Mutating a nanobody against the CS1 type fimbrial major subunit

The surface that this nanobody covers is a patchwork of strands and loops, where exposed hydrophobic side chains lie among charged ones and glycines leave stretches of backbone open. It belongs to the CS1 type fimbrial major subunit of Gammaproteobacteria. All structures and binding effects described here come from computation, and none has been measured.

Target sequence: MPTEAFYVQPIGGDNWISTPQKLAYNPYTKKLDKLSKQMEAKSTIGSITGYLTNPAVMASGSDNIALSVKLGGVALSTTSTEVIKADDAKTGKLLELEVIPADAPVNGYAPGSYQGVVSMIFESEAP

Starting nanobody sequence: EVQLQASGGGLVQPGGSLRLSCAASGILFGLFNVSWYRQAPGKQREVVATIHSNGEPLYQDSVEGRFTISRDMAKNTVYLQMNSLKPEDTAVYFCNAVRRPNRLEDYWGQGTQVTVSS

A model of the two together, with the target as the first chain:
Amino acid sequence: MPTEAFYVQPIGGDNWISTPQKLAYNPYTKKLDKLSKQMEAKSTIGSITGYLTNPAVMASGSDNIALSVKLGGVALSTTSTEVIKADDAKTGKLLELEVIPADAPVNGYAPGSYQGVVSMIFESEAP
Amino acid sequence: EVQLQASGGGLVQPGGSLRLSCAASGILFGLFNVSWYRQAPGKQREVVATIHSNGEPLYQDSVEGRFTISRDMAKNTVYLQMNSLKPEDTAVYFCNAVRRPNRLEDYWGQGTQVTVSS
């Protein structure tokens, strides 16, 4: 008898999702590091879809740095998209979550303290 | 004192196989989620396989079908059978044991080097 399961969560029970994360700036390369976290996901219900509740950005006043958010290589946007098809979701997968800041413009990032929230929703529905 | 001892690394040709072992003292793996991580030079450490305390295995896409995680409760040891090895599997491999749901205990073994090269 199969046990019903649906989760998308940090591996090892790490609760980093609910704490601020810092994307380190390298002054020699002039680049921000990406956030990379290991996730586990499974669903016995159906495929797993995901979306962002708002566009992912970090802001300092009127200056923005766009954030690209990927789970298992699948880009997330405000439009729901399939991240894991049903057959793979049923067995479960280990996936990388990436939050990738846009490269600086030619003159570099404007100075400031950049902050933002990435809010993700995952769903699983029977066909 | 809790110790995780990872072993079984080595040099193999592409297409070859290795079996890694993670033996524990001071804990019983049946209470833990046990994972194999790997770290290649210049890259972040990534998980490749996990076996949950209930025996459920999960895999990263890049290794699924080639790697098998298993455990022997009598020997208190978790294994990673690595088949069809590729150069991109070259890394230091680490085992990790975490007690869920509250992450009350989190233990790491020392790494074992796996090199896949012709």

Residues are numbered sequentially along each chain, without an antibody numbering scheme. At the start, the binder's CDR2 and neighboring framework lie against target I11, Q38, E40, K42 and G92 to L94, while CDR3 meets the loop around target G12. Each step mutates the best design so far, called the parent sequence, and is compared with it.

The first step is F32Y, and what it does, in the prediction, is leave binding about as it was. Neither phenylalanine nor tyrosine at this CDR1 position makes steady contact with the target, so the added hydroxyl has no evident partner there. The parent sequence is kept.

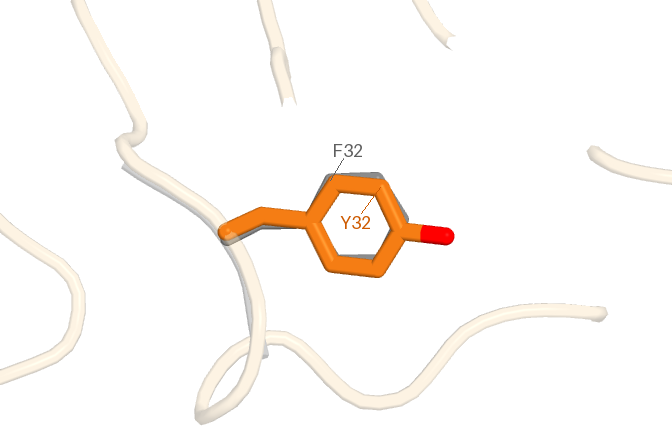
F32Y, with the old side chain gray and the new one orange; target residues, blue in these close-ups, are too distant to be drawn here. Here and below, any dashes link polar atoms that lie close in one sampled model; only those that persist from model to model count as bonds in the text.

With H52R/L58H/Y59M, all in CDR2, the predicted affinity falls steeply. In the parent sequence, H52 hydrogen bonds to target E40, L58 rests against target G92, K93 and L94, and the backbone of Y59 hydrogen bonds to that of target L94. The variant cannot be placed reliably on the target, so its contacts are unknown and no single mutation can be blamed. It is discarded.

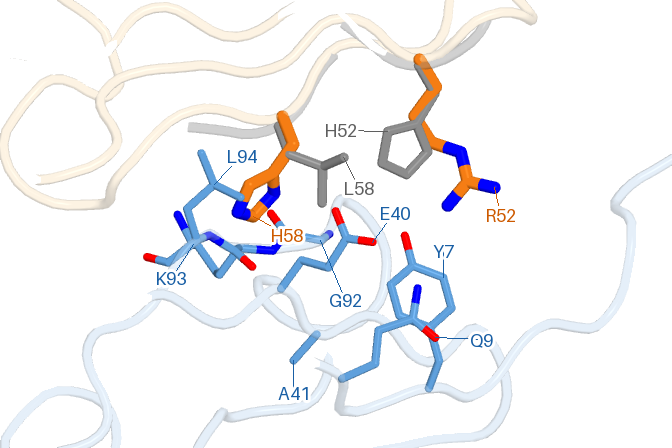
H52R and L58H laid onto the parent pose, near target Y7, E40 and G92 to L94.

By the model's reckoning, the L31E variant is a stronger binder than the parent sequence. This CDR1 residue has no lasting contact with the target before or after, so the contacts do not explain the gain. Replacing a hydrophobic side chain with a charged one may suit a solvent-facing position, but that is conjecture. L31E is carried forward.

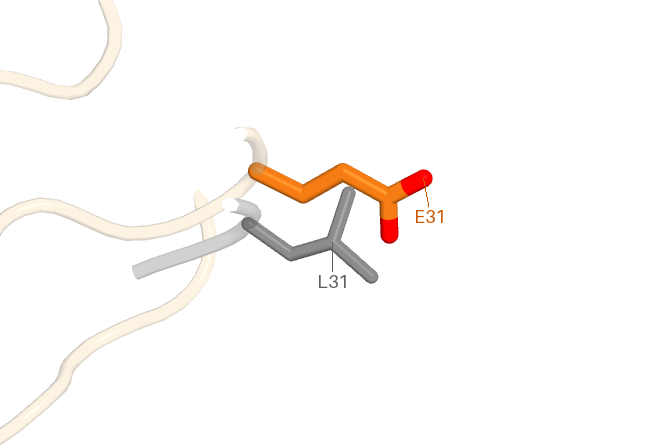
L31E, with no target residue near enough to draw.

Following E56D, the target is expected to be bound better than by the parent sequence. In CDR2, E56 both lies against target K42 and forms a salt bridge with it; D56, shorter by a methylene group, keeps only the salt bridge. Elsewhere, binder Q44 loses its hydrogen bond to target S36, and binder D61 no longer nestles against target K93. A gain despite these losses is hard to explain, though a less flexible side chain may hold the charge pair at lower cost. E56D joins the parent sequence.

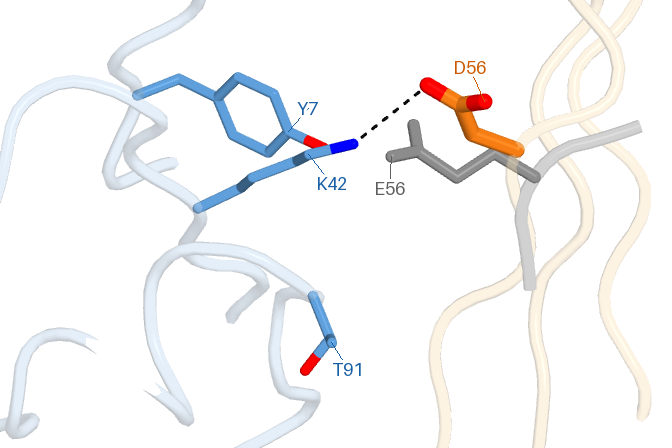
E56D beside target Y7, K42 and T91.

The next step tries F32Y in this new background, and the computed consequence for complex formation is no real difference. The ring again stays clear of the target with or without its hydroxyl, and the parent sequence stands.

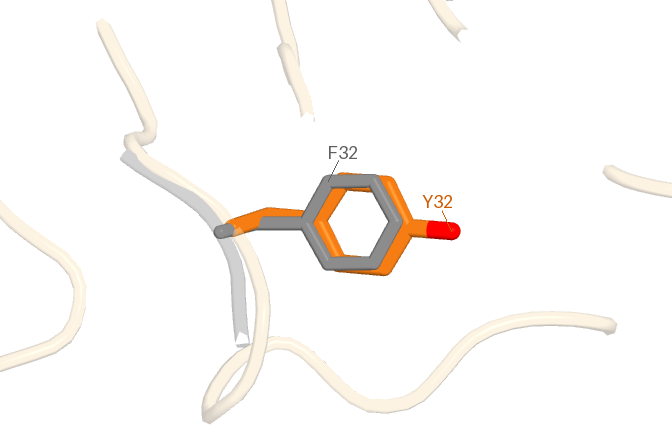
F32Y in the updated background, with no target residue in drawing range.

What F32Y/P57T/N102P does, according to the model, is boost binding. Binder positions 32 and 102 make no steady target contact in either form, and position 57 in CDR2 only grazes target T91 as proline or threonine. The new contacts appear elsewhere in CDR3, where R100 hydrogen bonds to the backbone of target G12 and L104 settles against target G13. Proline restricts the backbone, so P102 might steady this loop, but it is not tested alone and the credit belongs to the set. All three mutations are carried forward.

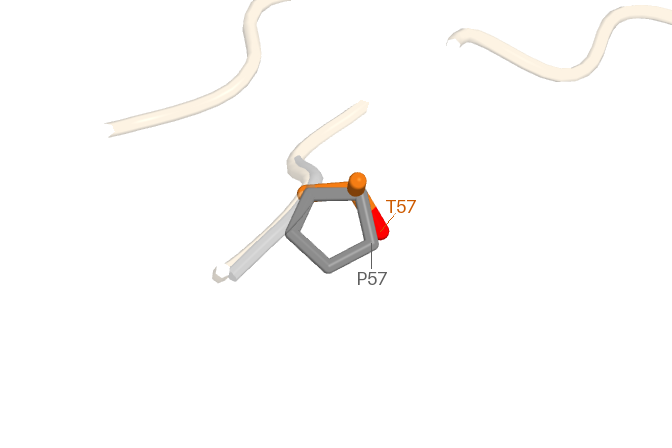
P57T, with no target residue close enough to appear.

With F29L, the predicted affinity stays roughly where it was. This is another CDR1 position that does not engage the target, and trading its aromatic ring for a smaller aliphatic group creates no contact. F29 is retained.

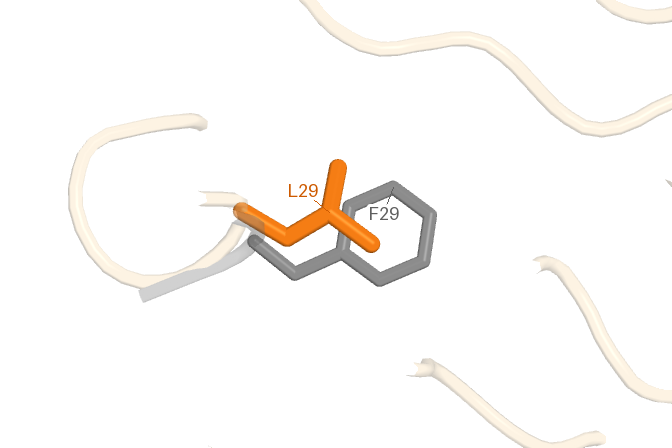
F29L, shown without target residues because none lies nearby.

The V98I variant is, by the model's reckoning, a weaker binder than the parent sequence. V98 in CDR3 lies against target G12 and G13, whereas isoleucine keeps only G12. Glycines let a partner come right up to the backbone, and the extra carbon probably spoils that close fit. Valine stays.

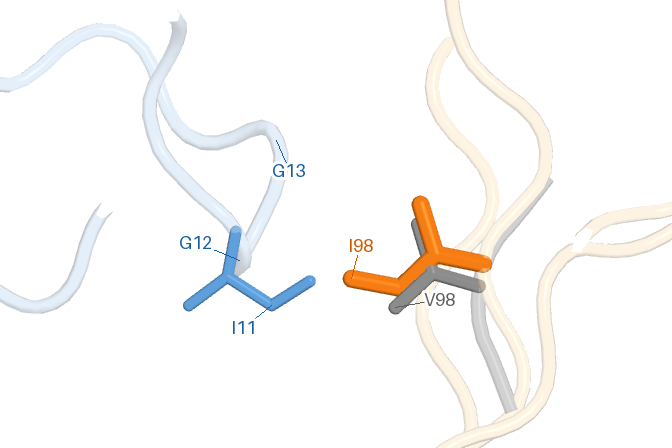
V98I facing target I11, G12 and G13.

Following L58H/V98Y/L104T, the target is expected to be bound far worse than by the parent sequence. The original residues are all hydrophobic: L58 covers target G92 to L94, V98 covers target G12 and G13, and L104 touches target G13. Their replacements are more polar, and tyrosine is much bulkier than valine. No dependable complex emerges, plausibly because both regions are disturbed at once, and the set is dropped.

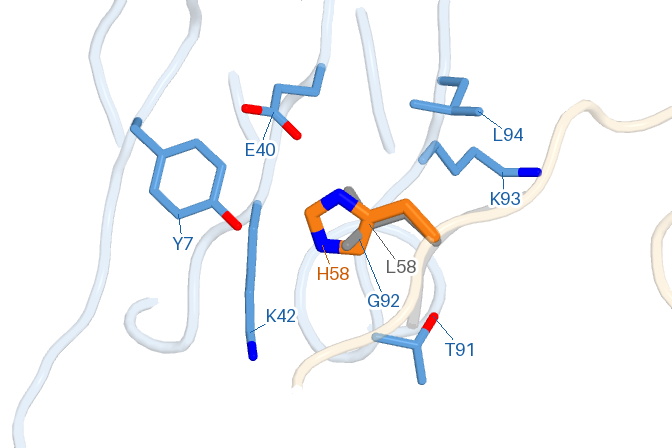
L58H among target Y7, E40, K42 and T91 to L94.

For L58F alone, the computed consequence is a large loss. The leucine's contacts with target G92, K93 and L94 give way to a complex too uncertain to interpret. Phenylalanine is hydrophobic too, so the likely problem is the size and flat shape of its ring. L58 is kept.

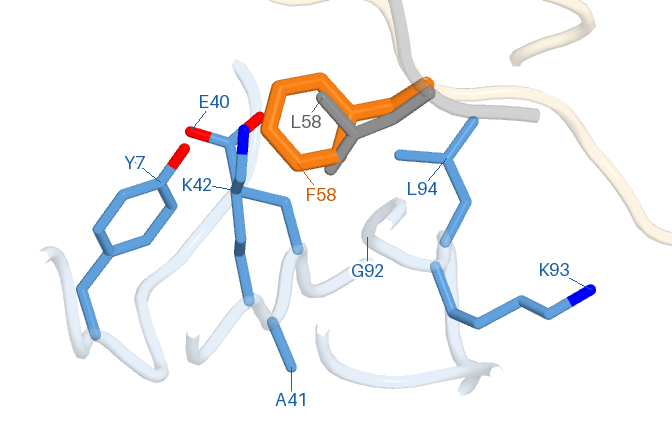
L58F near target Y7, E40 to K42 and G92 to L94.

What Y59P is predicted to do is reduce binding severely. Binder Y59 makes a backbone-to-backbone hydrogen bond with target L94, and the variant has no trustworthy placement. Proline lacks an amide hydrogen and limits backbone angles, either of which could prevent such pairing with a strand. The mutation is rejected.

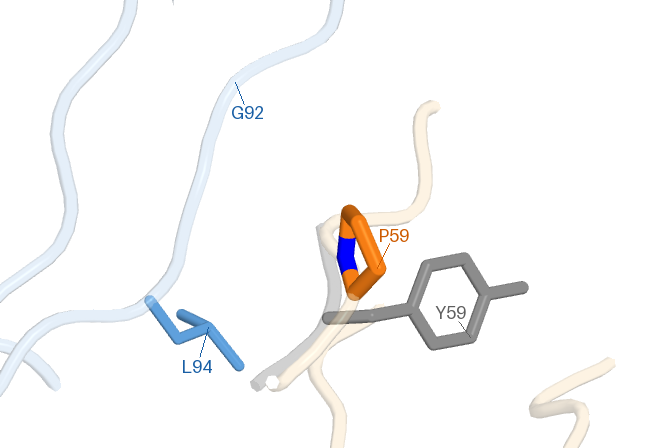
Y59P opposite target G92 and L94.

With T50I, the modelled affinity falls sharply. Like threonine, isoleucine at this CDR2 position touches target I11 and L94, which would seem to suit a hydrophobic residue. However, the backbone hydrogen bond between binder Y59 and target L94 disappears. The larger side chain may wedge the chains apart, showing why a mutation must also be judged by its effect on neighbors. T50 remains.

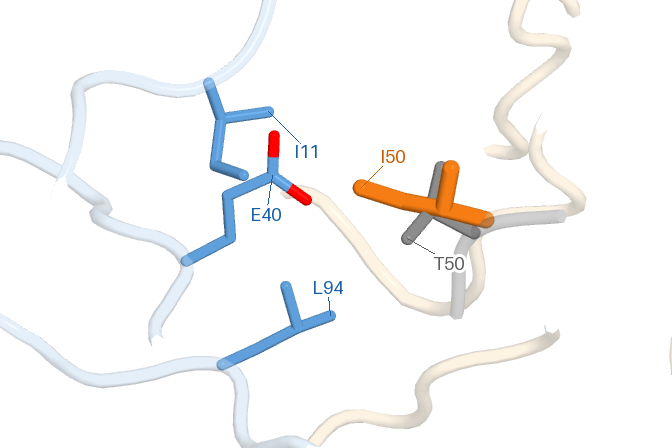
T50I with target I11, E40 and L94.

By the model's reckoning, the L58M variant is about as good a binder as the parent sequence. Methionine keeps the contacts with target G92 and L94, gives up target K93 and reaches target Y7 and K42, while binder H52 loses its contact with Y7. A flexible hydrophobic chain can apparently adapt to this space where the phenylalanine ring cannot. With no clear gain, leucine is retained.

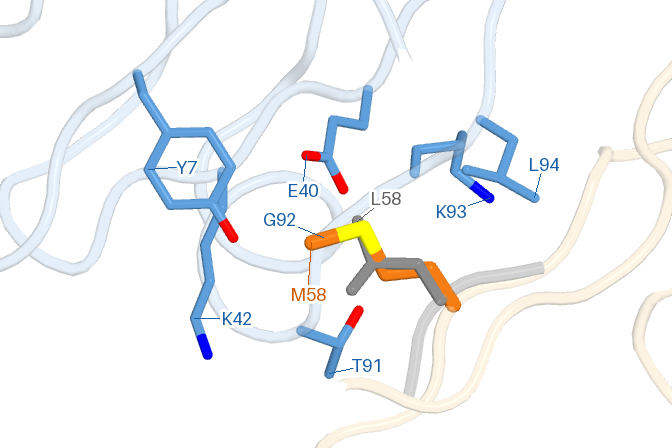
L58M surrounded by target Y7, E40, K42 and T91 to L94.

Following L58P, the target is expected to be bound much more poorly. The model finds no convincing arrangement to replace the one in which leucine covers target G92 to L94. Proline has too little reach to fill the same space and may also distort the backbone next to binder Y59. The parent sequence is unchanged.

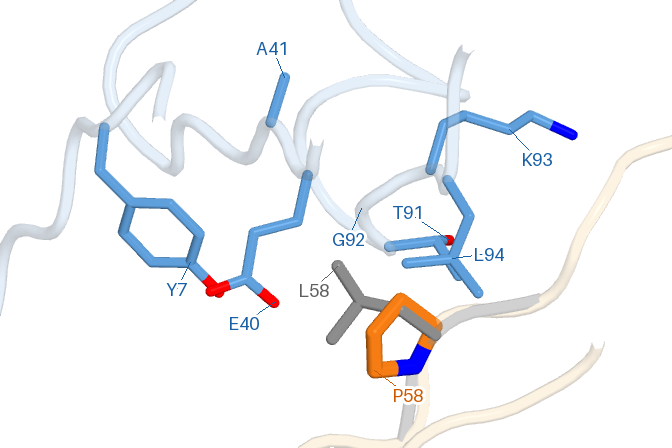
L58P laid onto the parent pose, near target Y7, E40 and T91 to L94.

For H52N, the predicted consequence is a heavy loss. Histidine leans on target Y7 and hydrogen bonds to target E40; asparagine instead hydrogen bonds to Y7. Binder D56 also gains a hydrogen bond to Y7, and binder L58 meets E40. Meanwhile, binder V47 loses its backbone hydrogen bond to target Q38, and binder T50 leaves target I11 and L94. The interface appears to shift, with the new contacts a poor exchange for the old. H52 is kept.

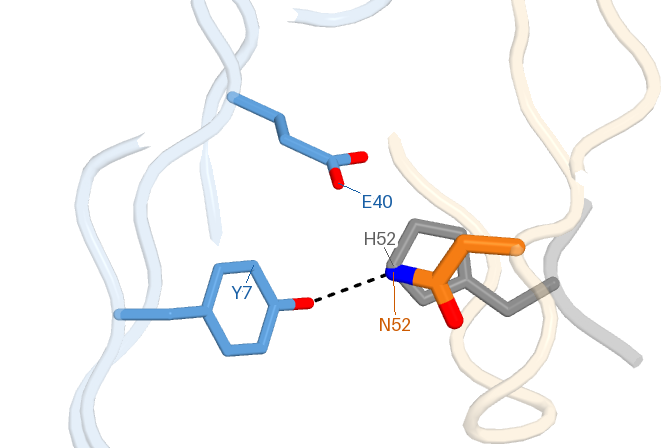
H52N beside target Y7 and E40.

What S35I does, in the prediction, is weaken binding greatly. Serine at this CDR1 position only brushes target I11, while isoleucine makes full contact, and binder R100 gains a hydrogen bond to the backbone of target P10. Yet binder V47 and Y59 lose their backbone hydrogen bonds to target Q38 and L94, and binder T50 parts from L94. As with T50I, added bulk near I11 seems to unseat the binder. Serine stays.

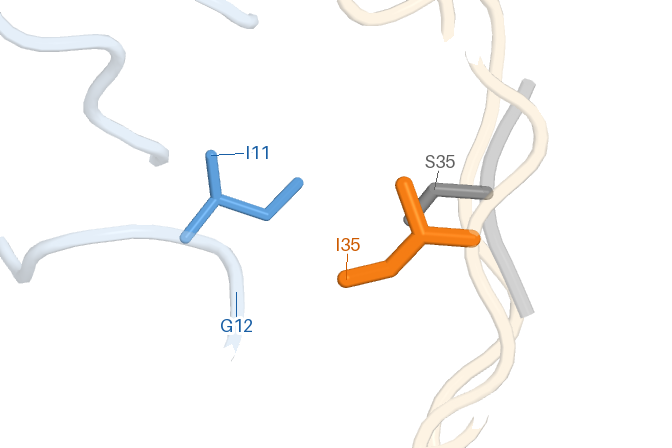
S35I next to target I11 and G12.

With Y59E, the computed affinity drops a long way. Glutamate merely skims target L94 and loses the backbone hydrogen bond. Binder T50 also loses contact with L94, and the salt bridge from binder E64 to target K93 breaks. Unlike proline, glutamate has an ordinary backbone, so the tyrosine side chain probably helps hold this segment in position. Y59 is retained.

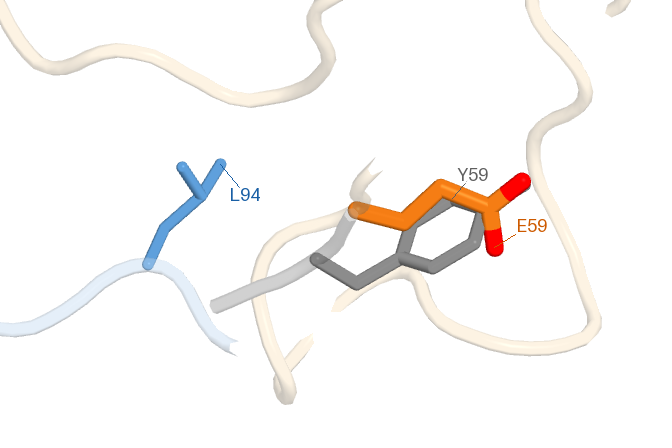
Y59E opposite target L94.

By the model's reckoning, the S35F/V98T/R100L variant is a weaker binder than the parent sequence. F35 presses against target I11 and G12, but T98 has only a glancing contact with target G12 and G13, and L100 touches G12 without the arginine's hydrogen bond. Binder L58 gains contact with target E40, while binder V47, T50 and D106 lose their close fit against target Q38, I11 and G13, respectively. The effects cannot be separated, although the loss is milder than for S35I, so bulk at position 35 is not the whole story. The variant is set aside.

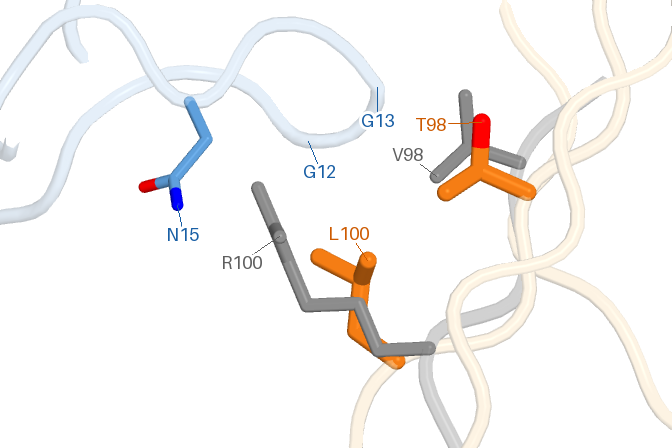
V98T and R100L near target G12, G13 and N15.

The best design overall is therefore L31E/F32Y/E56D/P57T/N102P. It is predicted to bind far better than the starting nanobody, with moderate confidence in the modelled interface.

Final nanobody sequence: EVQLQASGGGLVQPGGSLRLSCAASGILFGEYNVSWYRQAPGKQREVVATIHSNGDTLYQDSVEGRFTISRDMAKNTVYLQMNSLKPEDTAVYFCNAVRRPPRLEDYWGQGTQVTVSS

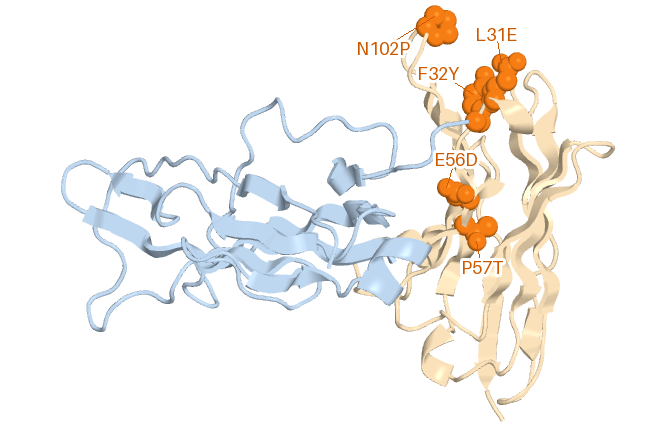
The final complex, with the target pale blue, the binder pale orange and side chains that differ from the start as orange spheres.

The predictions favor a binder that preserves a close fit around target I11 and L94. Binder V47 and T50 cover these residues, while V47 and Y59 make backbone hydrogen bonds to target Q38 and L94. Position 58 needs leucine or the similarly adaptable methionine, position 59 does best with tyrosine, and histidine at 52 serves both target Y7 and E40. Acidic side chains complement the target's lysines, with binder D56 preferred to glutamate opposite K42, and binder D61 and E64 facing K93. At target G12 and G13, the favored arrangement is a compact V98, supported by binder L104, D106 and a hydrogen bond from R100.

The predictions argue against isoleucine at binder positions 35, 50 and 98, phenylalanine at 58, proline at 58 or 59, glutamate at 59 and asparagine at 52. The modelled gains come from shortening an acidic side chain and from changes with little or no direct target contact, leaving the closely fitted central residues as they are.